Mutating a minibinder against a bacterial cupin

The target was a bacterial cupin type-2 domain-containing protein, possibly one domain of a longer chain.

Target sequence: MKKAELEQVKEFKNSDSCVALEYPLDDKDINAAVIKLDGRYPERGRAVNTDCKEMGYVIEGSGKLVIEDKTVELKKGDVVLIEAGEKYYLEGNLIMFVPCTPAWTPEQHKLVP

Starting binder, a 90-residue minibinder: NKKKEAEEKVEKMVQEMANQYMEQLKELEASGLSEEEKKKMRKEIIATILQFFRNKGLDLTGERAELDGMTDREAYDKIMELYKEYVASQ

Structure prediction before any mutation:
């Protein structure tokens, strides 16, 4: 069993619009963050995870996920699963709980035009 | 031996990250995006690099404003220089 307390959270500012609150569980098979977005992430282009699946649970707010050739509306209580290799951007005022498996790492996360 | 193996693993991960970011910068430069759009994407690409290094014990978030004022190549070279100095100091 592993636990991370809120005070142990590692905050990382992706941009002025997007902040990640990373929980240091130190597990290679699964990890999670809370993402706070007020705008668009990435601010231009799209993101892709080459290795992990990224799940988003909408804690608060609303927005959209534009992924491959789809646009998906997001609202409080919704769950979305982004597969490895899918190119996406998020836009809105959103707070999301974002678990990933295997554990998300910066080196597998790419930004593409 | 275990210390040496851990250092070689970290060095390999750093090289893979460097190659990946060079590819991202090449794709960005070759894109049809405006210079303003390229600048915005570059900032976020650099942010991901900074997150990688922070996870390795080198927090460069204080250098972010300076790095934003550099060219893509200069910022990349500066980050790798700081990492090499950090490793040498350990």
């Amino acid at each position: 069993m592993k636990k991370a307390e809120l005070e142990q959270v590692k905050e990382f500012k992706n941009s002025d619009s997007c902040v990640a609150l990373e929980y240091p569980l130190d597990d290679k098979d699964i990890n999670a963050a809370v993402i706070k977005l007020d705008g668009r992430y990435p601010e231009r282009g799209r993101a892709v995870n080459t290795d992990c699946k990224e799940m988003g649970y909408v804690i608060e707010g609303s927005g959209k996920l534009v992924i491959e050739d789809k646009t998906v509306e997001l609202k409080k209580g919704d769950v979305v699963l982004i597969e490895a290799g899918e190119k996406y951007y998020l836009e809105g005022n959103l707070i999301m709980f974002v678990p990933c498996t295997p554990a998300w790492t910066p080196e597998q996360h790419k930004l593409v035009p | 031996n275990k210390k040496k193996e851990a250092e070689e693993k970290v060095e390999k991960m750093v090289q893979e990250m460097a190659n990946q970011y060079m590819e991202q910068l090449k794709e960005l430069e070759a894109s049809g995006l405006s210079e303003e759009e390229k600048k915005k994407m570059r900032k976020e690409i650099i942010a991901t690099i900074l997150q990688f290094f922070r996870n390795k014990g080198l927090d460069l978030t204080g250098e972010r404003a300076e790095l934003d004022g550099m060219t893509d190549r200069e910022a990349y070279d500066k980050i790798m220089e700081l990492y090499k100095e950090y490793v040498a100091s350990q």

Every structure and binding effect described here came from computational prediction, and none was measured.

The binder lay against the target mainly through two helices. From helix 1, M17, Q20 and Q24 met the target's E107, K110 and L111, while S31 and L33 in the following loop rested on its P113. Helix 2 ran from the target's R44, salt-bridged by binder E37, past its L111 and P106 to its F12 and E22, where binder Q51 and R54 sat. In helix 3, R64 hydrogen-bonded to the target backbone. All mutations were in the binder, each made on the best design so far, called the working design.

Variant 1. With E27Y, predicted binding suffered badly. E27, in helix 1, had only grazed the target's V112 and P113, and with tyrosine the complex could not be modelled reliably. A large ring may not have fitted at this edge, although such light contacts explain little.

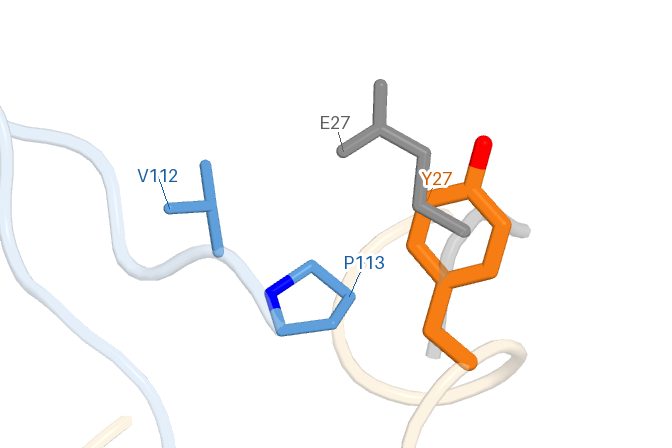
E27Y beside target V112 and P113, with the old side chain gray, the new one orange and target residues blue. Each close-up shows one of several predicted models, with close polar atoms joined by dashes; the description keeps to bonds found in a majority of the models.

Variant 2. Q24M and I45K together yielded a much looser predicted binder, with no dependable placement. Q24 in helix 1 had hydrogen-bonded to the backbone of target L111, and I45 in helix 2 had rested against that leucine. Methionine cannot replace the amide's hydrogen bonding, and lysine brings charge to a hydrophobic contact, so either could have been responsible.

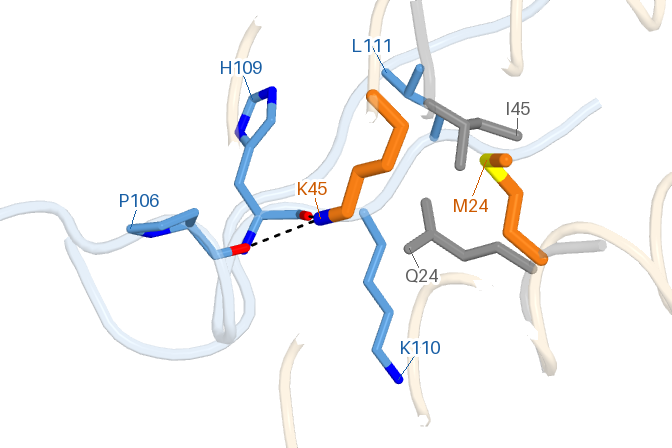
Q24M and I45K near target P106, H109, K110 and L111.

Variant 3. The Q24E form was predicted to perform worse than the working design, and its position on the target was uncertain. Glutamate keeps glutamine's shape but cannot donate a hydrogen bond. The loss suggests that the bond to the target's L111 backbone mattered more than any attraction to its neighbouring K110.

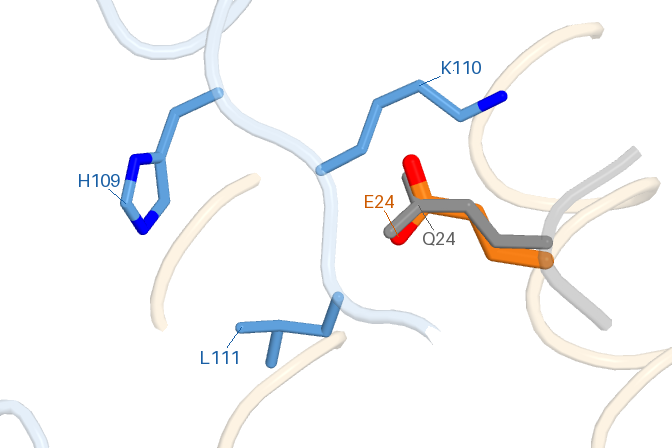
Q24E with target H109, K110 and L111.

Variant 4. Under M41L and T48W, both in helix 2, computed binding fell steeply and no convincing complex emerged. M41 had spread across the target's R44, G45 and L111 to P113, while T48 had touched its P106. Branched leucine may have lacked methionine's reach, or tryptophan may have crowded the interface.

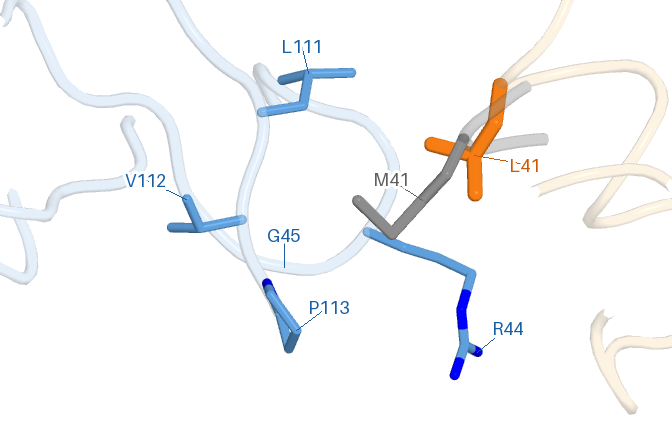
M41L among target R44, G45, L111, V112 and P113.

Variant 5. Q51H yielded a tighter predicted binder and became the working design. Like the glutamine, this helix 2 histidine nestled against the target's F12, W104 and P106 and hydrogen-bonded to its E22, while binder A47 drew away from F12. The contacts alone did not explain the gain, but a flat, polar ring plausibly suited a site lined with rings and an acid.

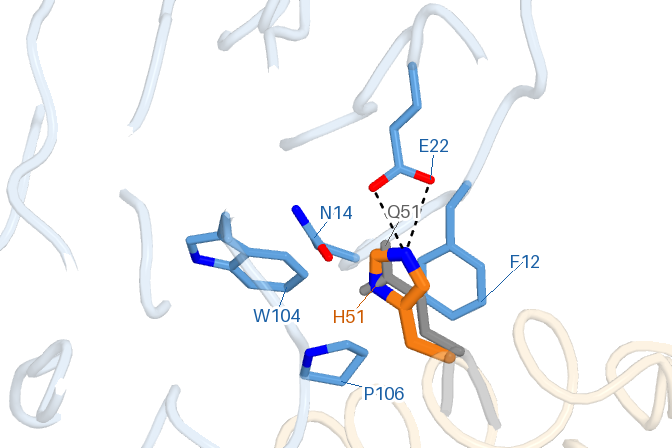
Q51H with target F12, N14, E22, W104 and P106.

Variant 6. The form carrying L33K and H51Q performed far worse than the working design in the prediction, and lacked a reliable placement. H51Q merely restored the starting glutamine, which had supported a modelled complex. Suspicion therefore fell on L33K, which replaced the loop's hydrophobic contact with target P113 by a positive charge, probably close to target R44.

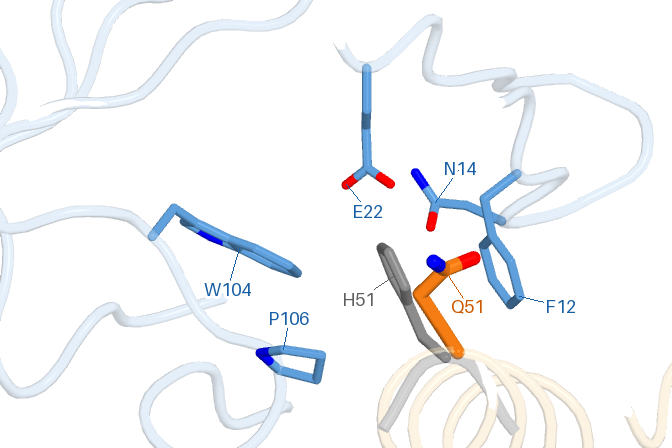
H51Q laid onto the earlier design's pose, near target F12, E22, W104 and P106.

Variant 7. With L50T and F52L in helix 2, predicted binding suffered. Position 50 only brushed the target's F12 either way. L52 kept the phenylalanine's contacts with target P106 and E107, and binder K56 gained a salt bridge to E107. The smaller leucine may have covered the proline less well, though this pair did not separate the two mutations.

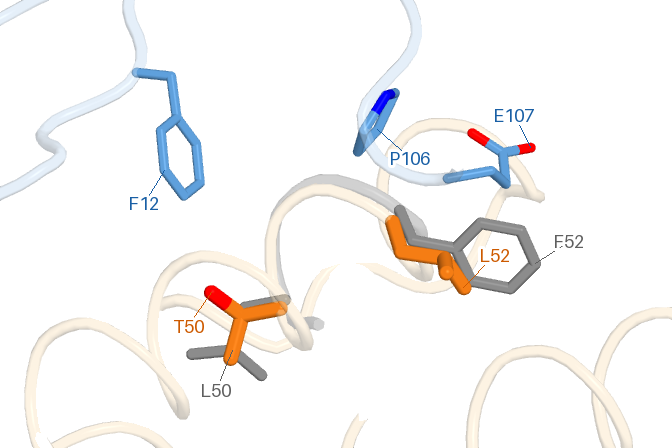
L50T and F52L with target F12, P106 and E107.

Variant 8. S31A with E37K gave a far looser predicted binder, for which no trustworthy arrangement was found. S31, in the loop, had started out against target P113, and E37, in helix 2, had formed the salt bridge with target R44. Turning that attraction into repulsion seems the likelier cause, but the alanine was not tested alone.

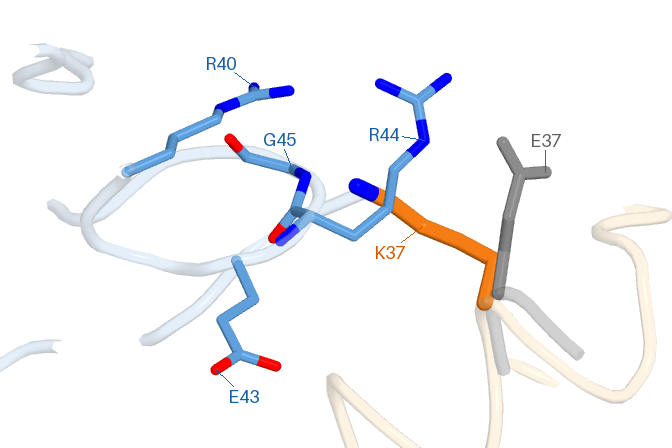
E37K laid onto the earlier design's pose, near target E43, R44 and G45.

Variant 9. The form with E27A and L33Y was predicted to outperform the working design, and replaced it. Position 27, by now resting on target P113, kept that contact as alanine. Y33 retained leucine's contact with P113, reached the target's R44 and hydrogen-bonded to its G45 backbone. Binder M41 gave up target G45, L111 and V112, while T48 picked up L111 and A47 regained F12. Tyrosine's ring and hydroxyl offer an appealing explanation, but the credit belongs to the pair.

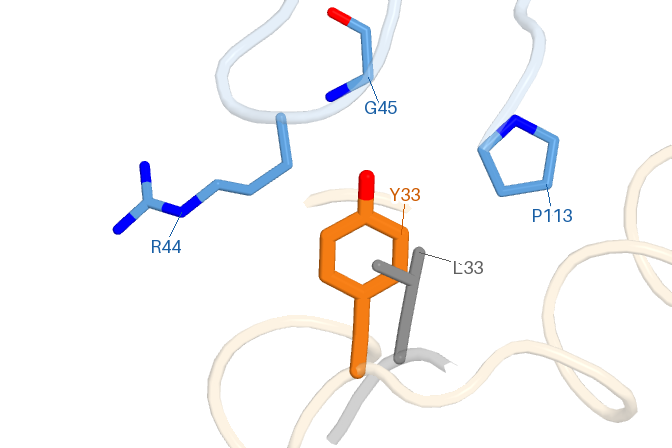
L33Y with target R44, G45 and P113.

Variant 10. With E37D and E44D in helix 2, predicted binding was essentially unaffected, and the working design stayed. D37 preserved the salt bridge to target R44. D44 kept the hydrogen bond to the target's E43 backbone and no longer crowded its negative charge, but lost touch with its S15. Binder Y33 also let go of R44 and G45, so gains and losses may have cancelled.

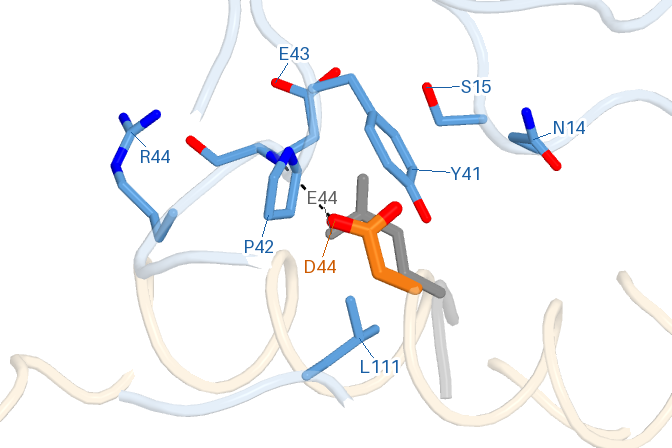
E44D with target S15, P42, E43 and R44.

Variant 11. A27D and E44Y yielded a much weaker binder in the prediction. D27 barely reached target P113. Y44 made hydrogen bonds to the target's Y41 and H109 but abandoned its E43 backbone, and binder Y33 lost its hold on R44 and G45. The new bonds apparently did not make up for the disturbance from the larger ring, the added charge or both.

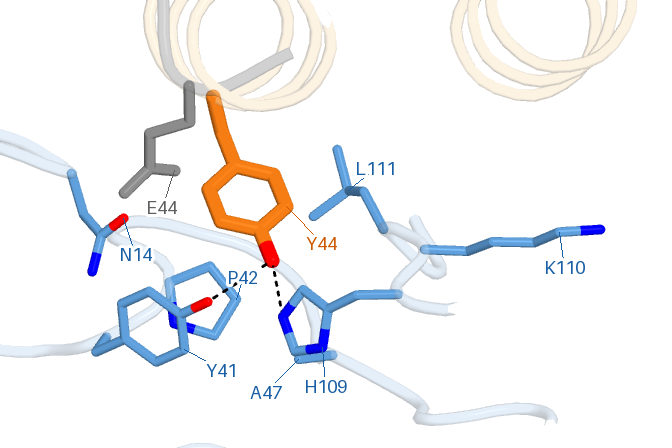
E44Y with target Y41, P42, H109 and L111.

Variant 12. The form with E37G and A47D, both in helix 2, fared far worse than the working design computationally and could not be placed with confidence. Glycine removed the salt bridge to target R44 and tends to destabilize helices. Aspartate put a charge where a methyl group had met target F12. Either could account for the loss.

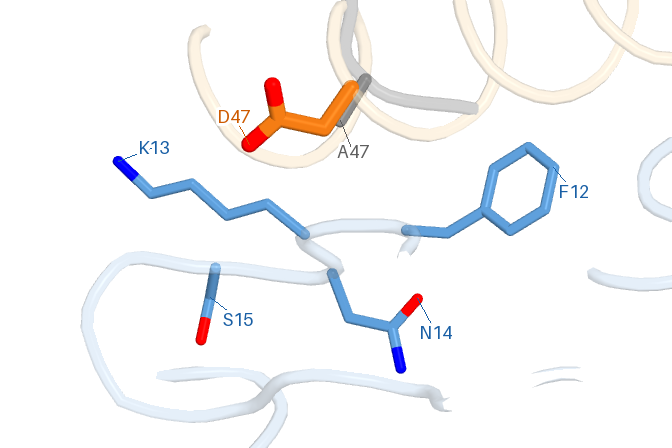
A47D near target F12, K13, N14 and S15.

Variant 13. With E37Q and R54M, expected binding dropped sharply. Both helix 2 residues still touched the target, Q37 at R44 and M54 at F12. However, the salt bridges to target R44 and E22 were gone, as was the hydrogen bond to its E11 backbone. This suggests that contact could not substitute for complementary charge at one or both sites.

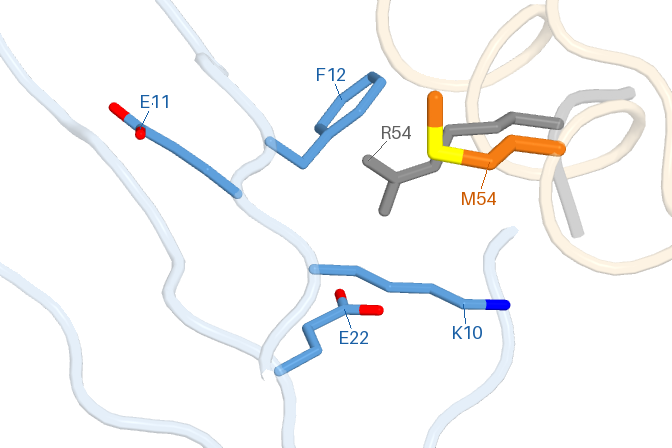
R54M with target K10, E11, F12 and E22.

Variant 14. A27N plus H51W produced a far looser predicted binder. N27 slipped to a glancing contact with target P113. W51 stayed against the target's F12, W104 and P106 and reached its A20, but lay against E22 without the histidine's hydrogen bond. Covering an acid without bonding to it is often costly, though N27 may have contributed too.

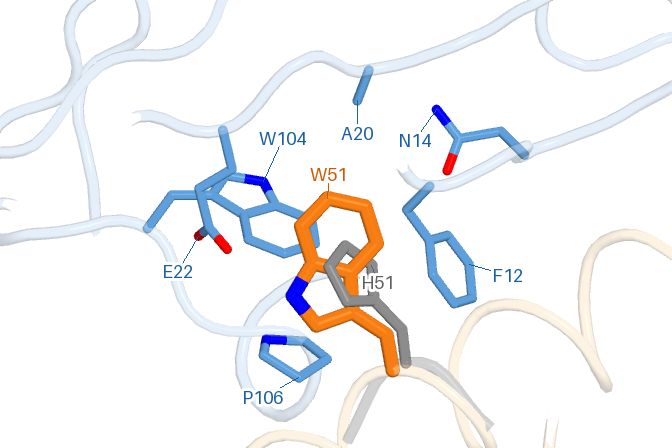
H51W with target F12, A20, E22, W104 and P106.

Variant 15. The form with I46L and T48I, both in helix 2, was predicted to bind better than the working design and was carried forward. Position 46 had no lasting target contact before or after. Where T48 had met only target L111, I48 spanned P106, H109 and L111, and binder A47 gained target N14. Isoleucine probably filled this largely hydrophobic patch better, although an indirect effect of L46 remains possible.

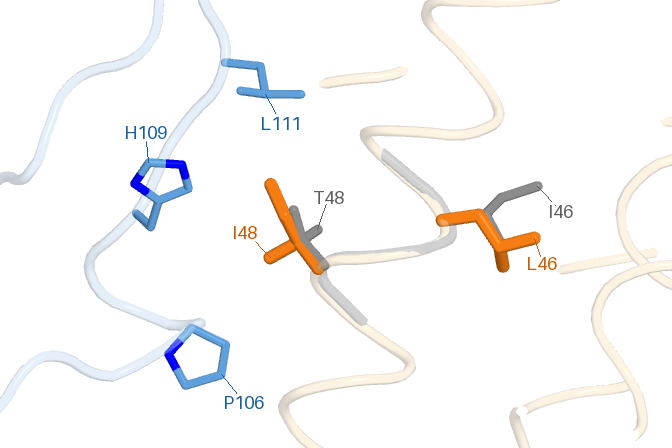
I46L and T48I with target P106, H109 and L111.

Variant 16. With L28M and E44Q, predicted binding declined. Position 28, in helix 1, only skimmed target P113 either way. Q44 kept glutamate's contacts and backbone hydrogen bond without the like charge beside target E43, which might have looked helpful. However, binder K40 came close to the similarly charged target R44, and A47 left target F12. Those shifts may have outweighed the relief.

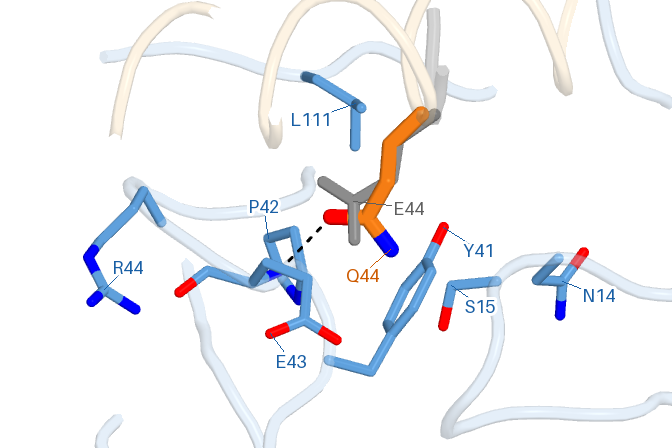
E44Q with target S15, P42, E43 and R44.

Variant 17. I48L and F52D yielded a much looser predicted binder. L48 still met the target's P106 and H109 but missed its L111. D52 remained against target P106 and E107, placing one negative charge beside another, and binder M17 lost E107. Repulsion and poorer hydrophobic cover both plausibly contributed.

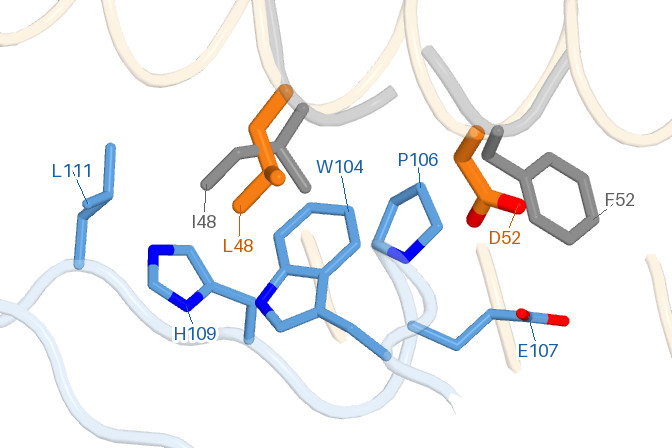
I48L and F52D with target P106, E107, H109 and L111.

Variant 18. The form with F52L alone was predicted to perform far worse than the working design. As in variant 7, leucine still touched target P106 and E107, and binder K56 gained a salt bridge to E107. Here binder Q20 also lost target K110. With the mutation isolated, the likely reading is that phenylalanine's broad ring supplied a fit that neither leucine nor the extra salt bridge replaced.

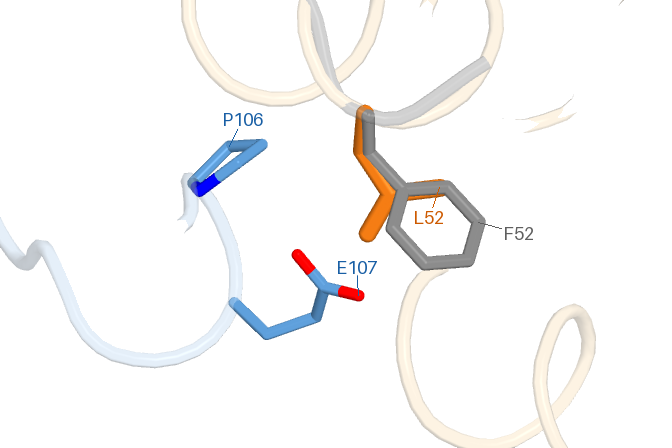
F52L with target P106 and E107.

The best design overall was variant 15, carrying E27A, L33Y, I46L, T48I and Q51H. It was predicted to bind far better than the starting design, with a confidently modelled interface.

Final sequence: NKKKEAEEKVEKMVQEMANQYMEQLKALEASGYSEEEKKKMRKEILAIILHFFRNKGLDLTGERAELDGMTDREAYDKIMELYKEYVASQ

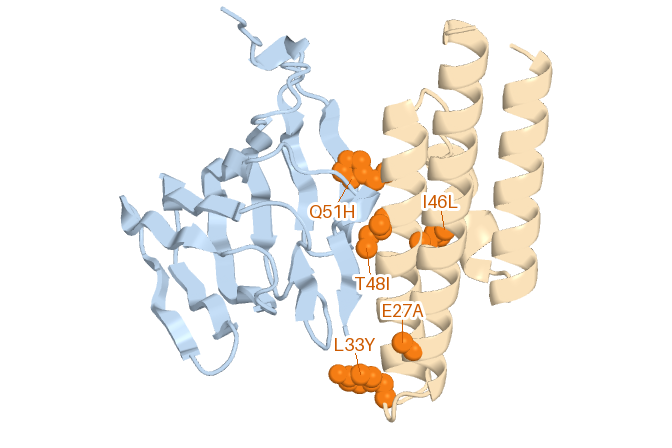
The final complex, with the target pale blue, the binder pale orange and side chains that differ from the start as orange spheres.

The predictions favored a binder whose helix 2 covered the target's hydrophobic surface while satisfying the charges at either end. The clearest preferences, from single mutations, were for histidine at 51, among the target's F12, W104, P106 and E22; phenylalanine at 52, over its P106; and glutamine at 24, bonded to its L111 backbone.

Paired mutations gave more tentative support to isoleucine at 48, alanine at 27 against target P113, and tyrosine at 33 between target P113 and R44. They also favored an acid at 37 facing target R44, arginine at 54 facing target E22, and an acid at 44 that bonded to the target's E43 backbone despite the like charge.

On the same predictions, the things to avoid were bulky rings at 27, 44 and 48, tryptophan at 51, new charges at the hydrophobic contacts made by 33, 45, 47 and 52, and loss of the salt bridges at 37 and 54. Touching more of the target was not enough, and the favored side chains appeared to match both the space available and its polar partners.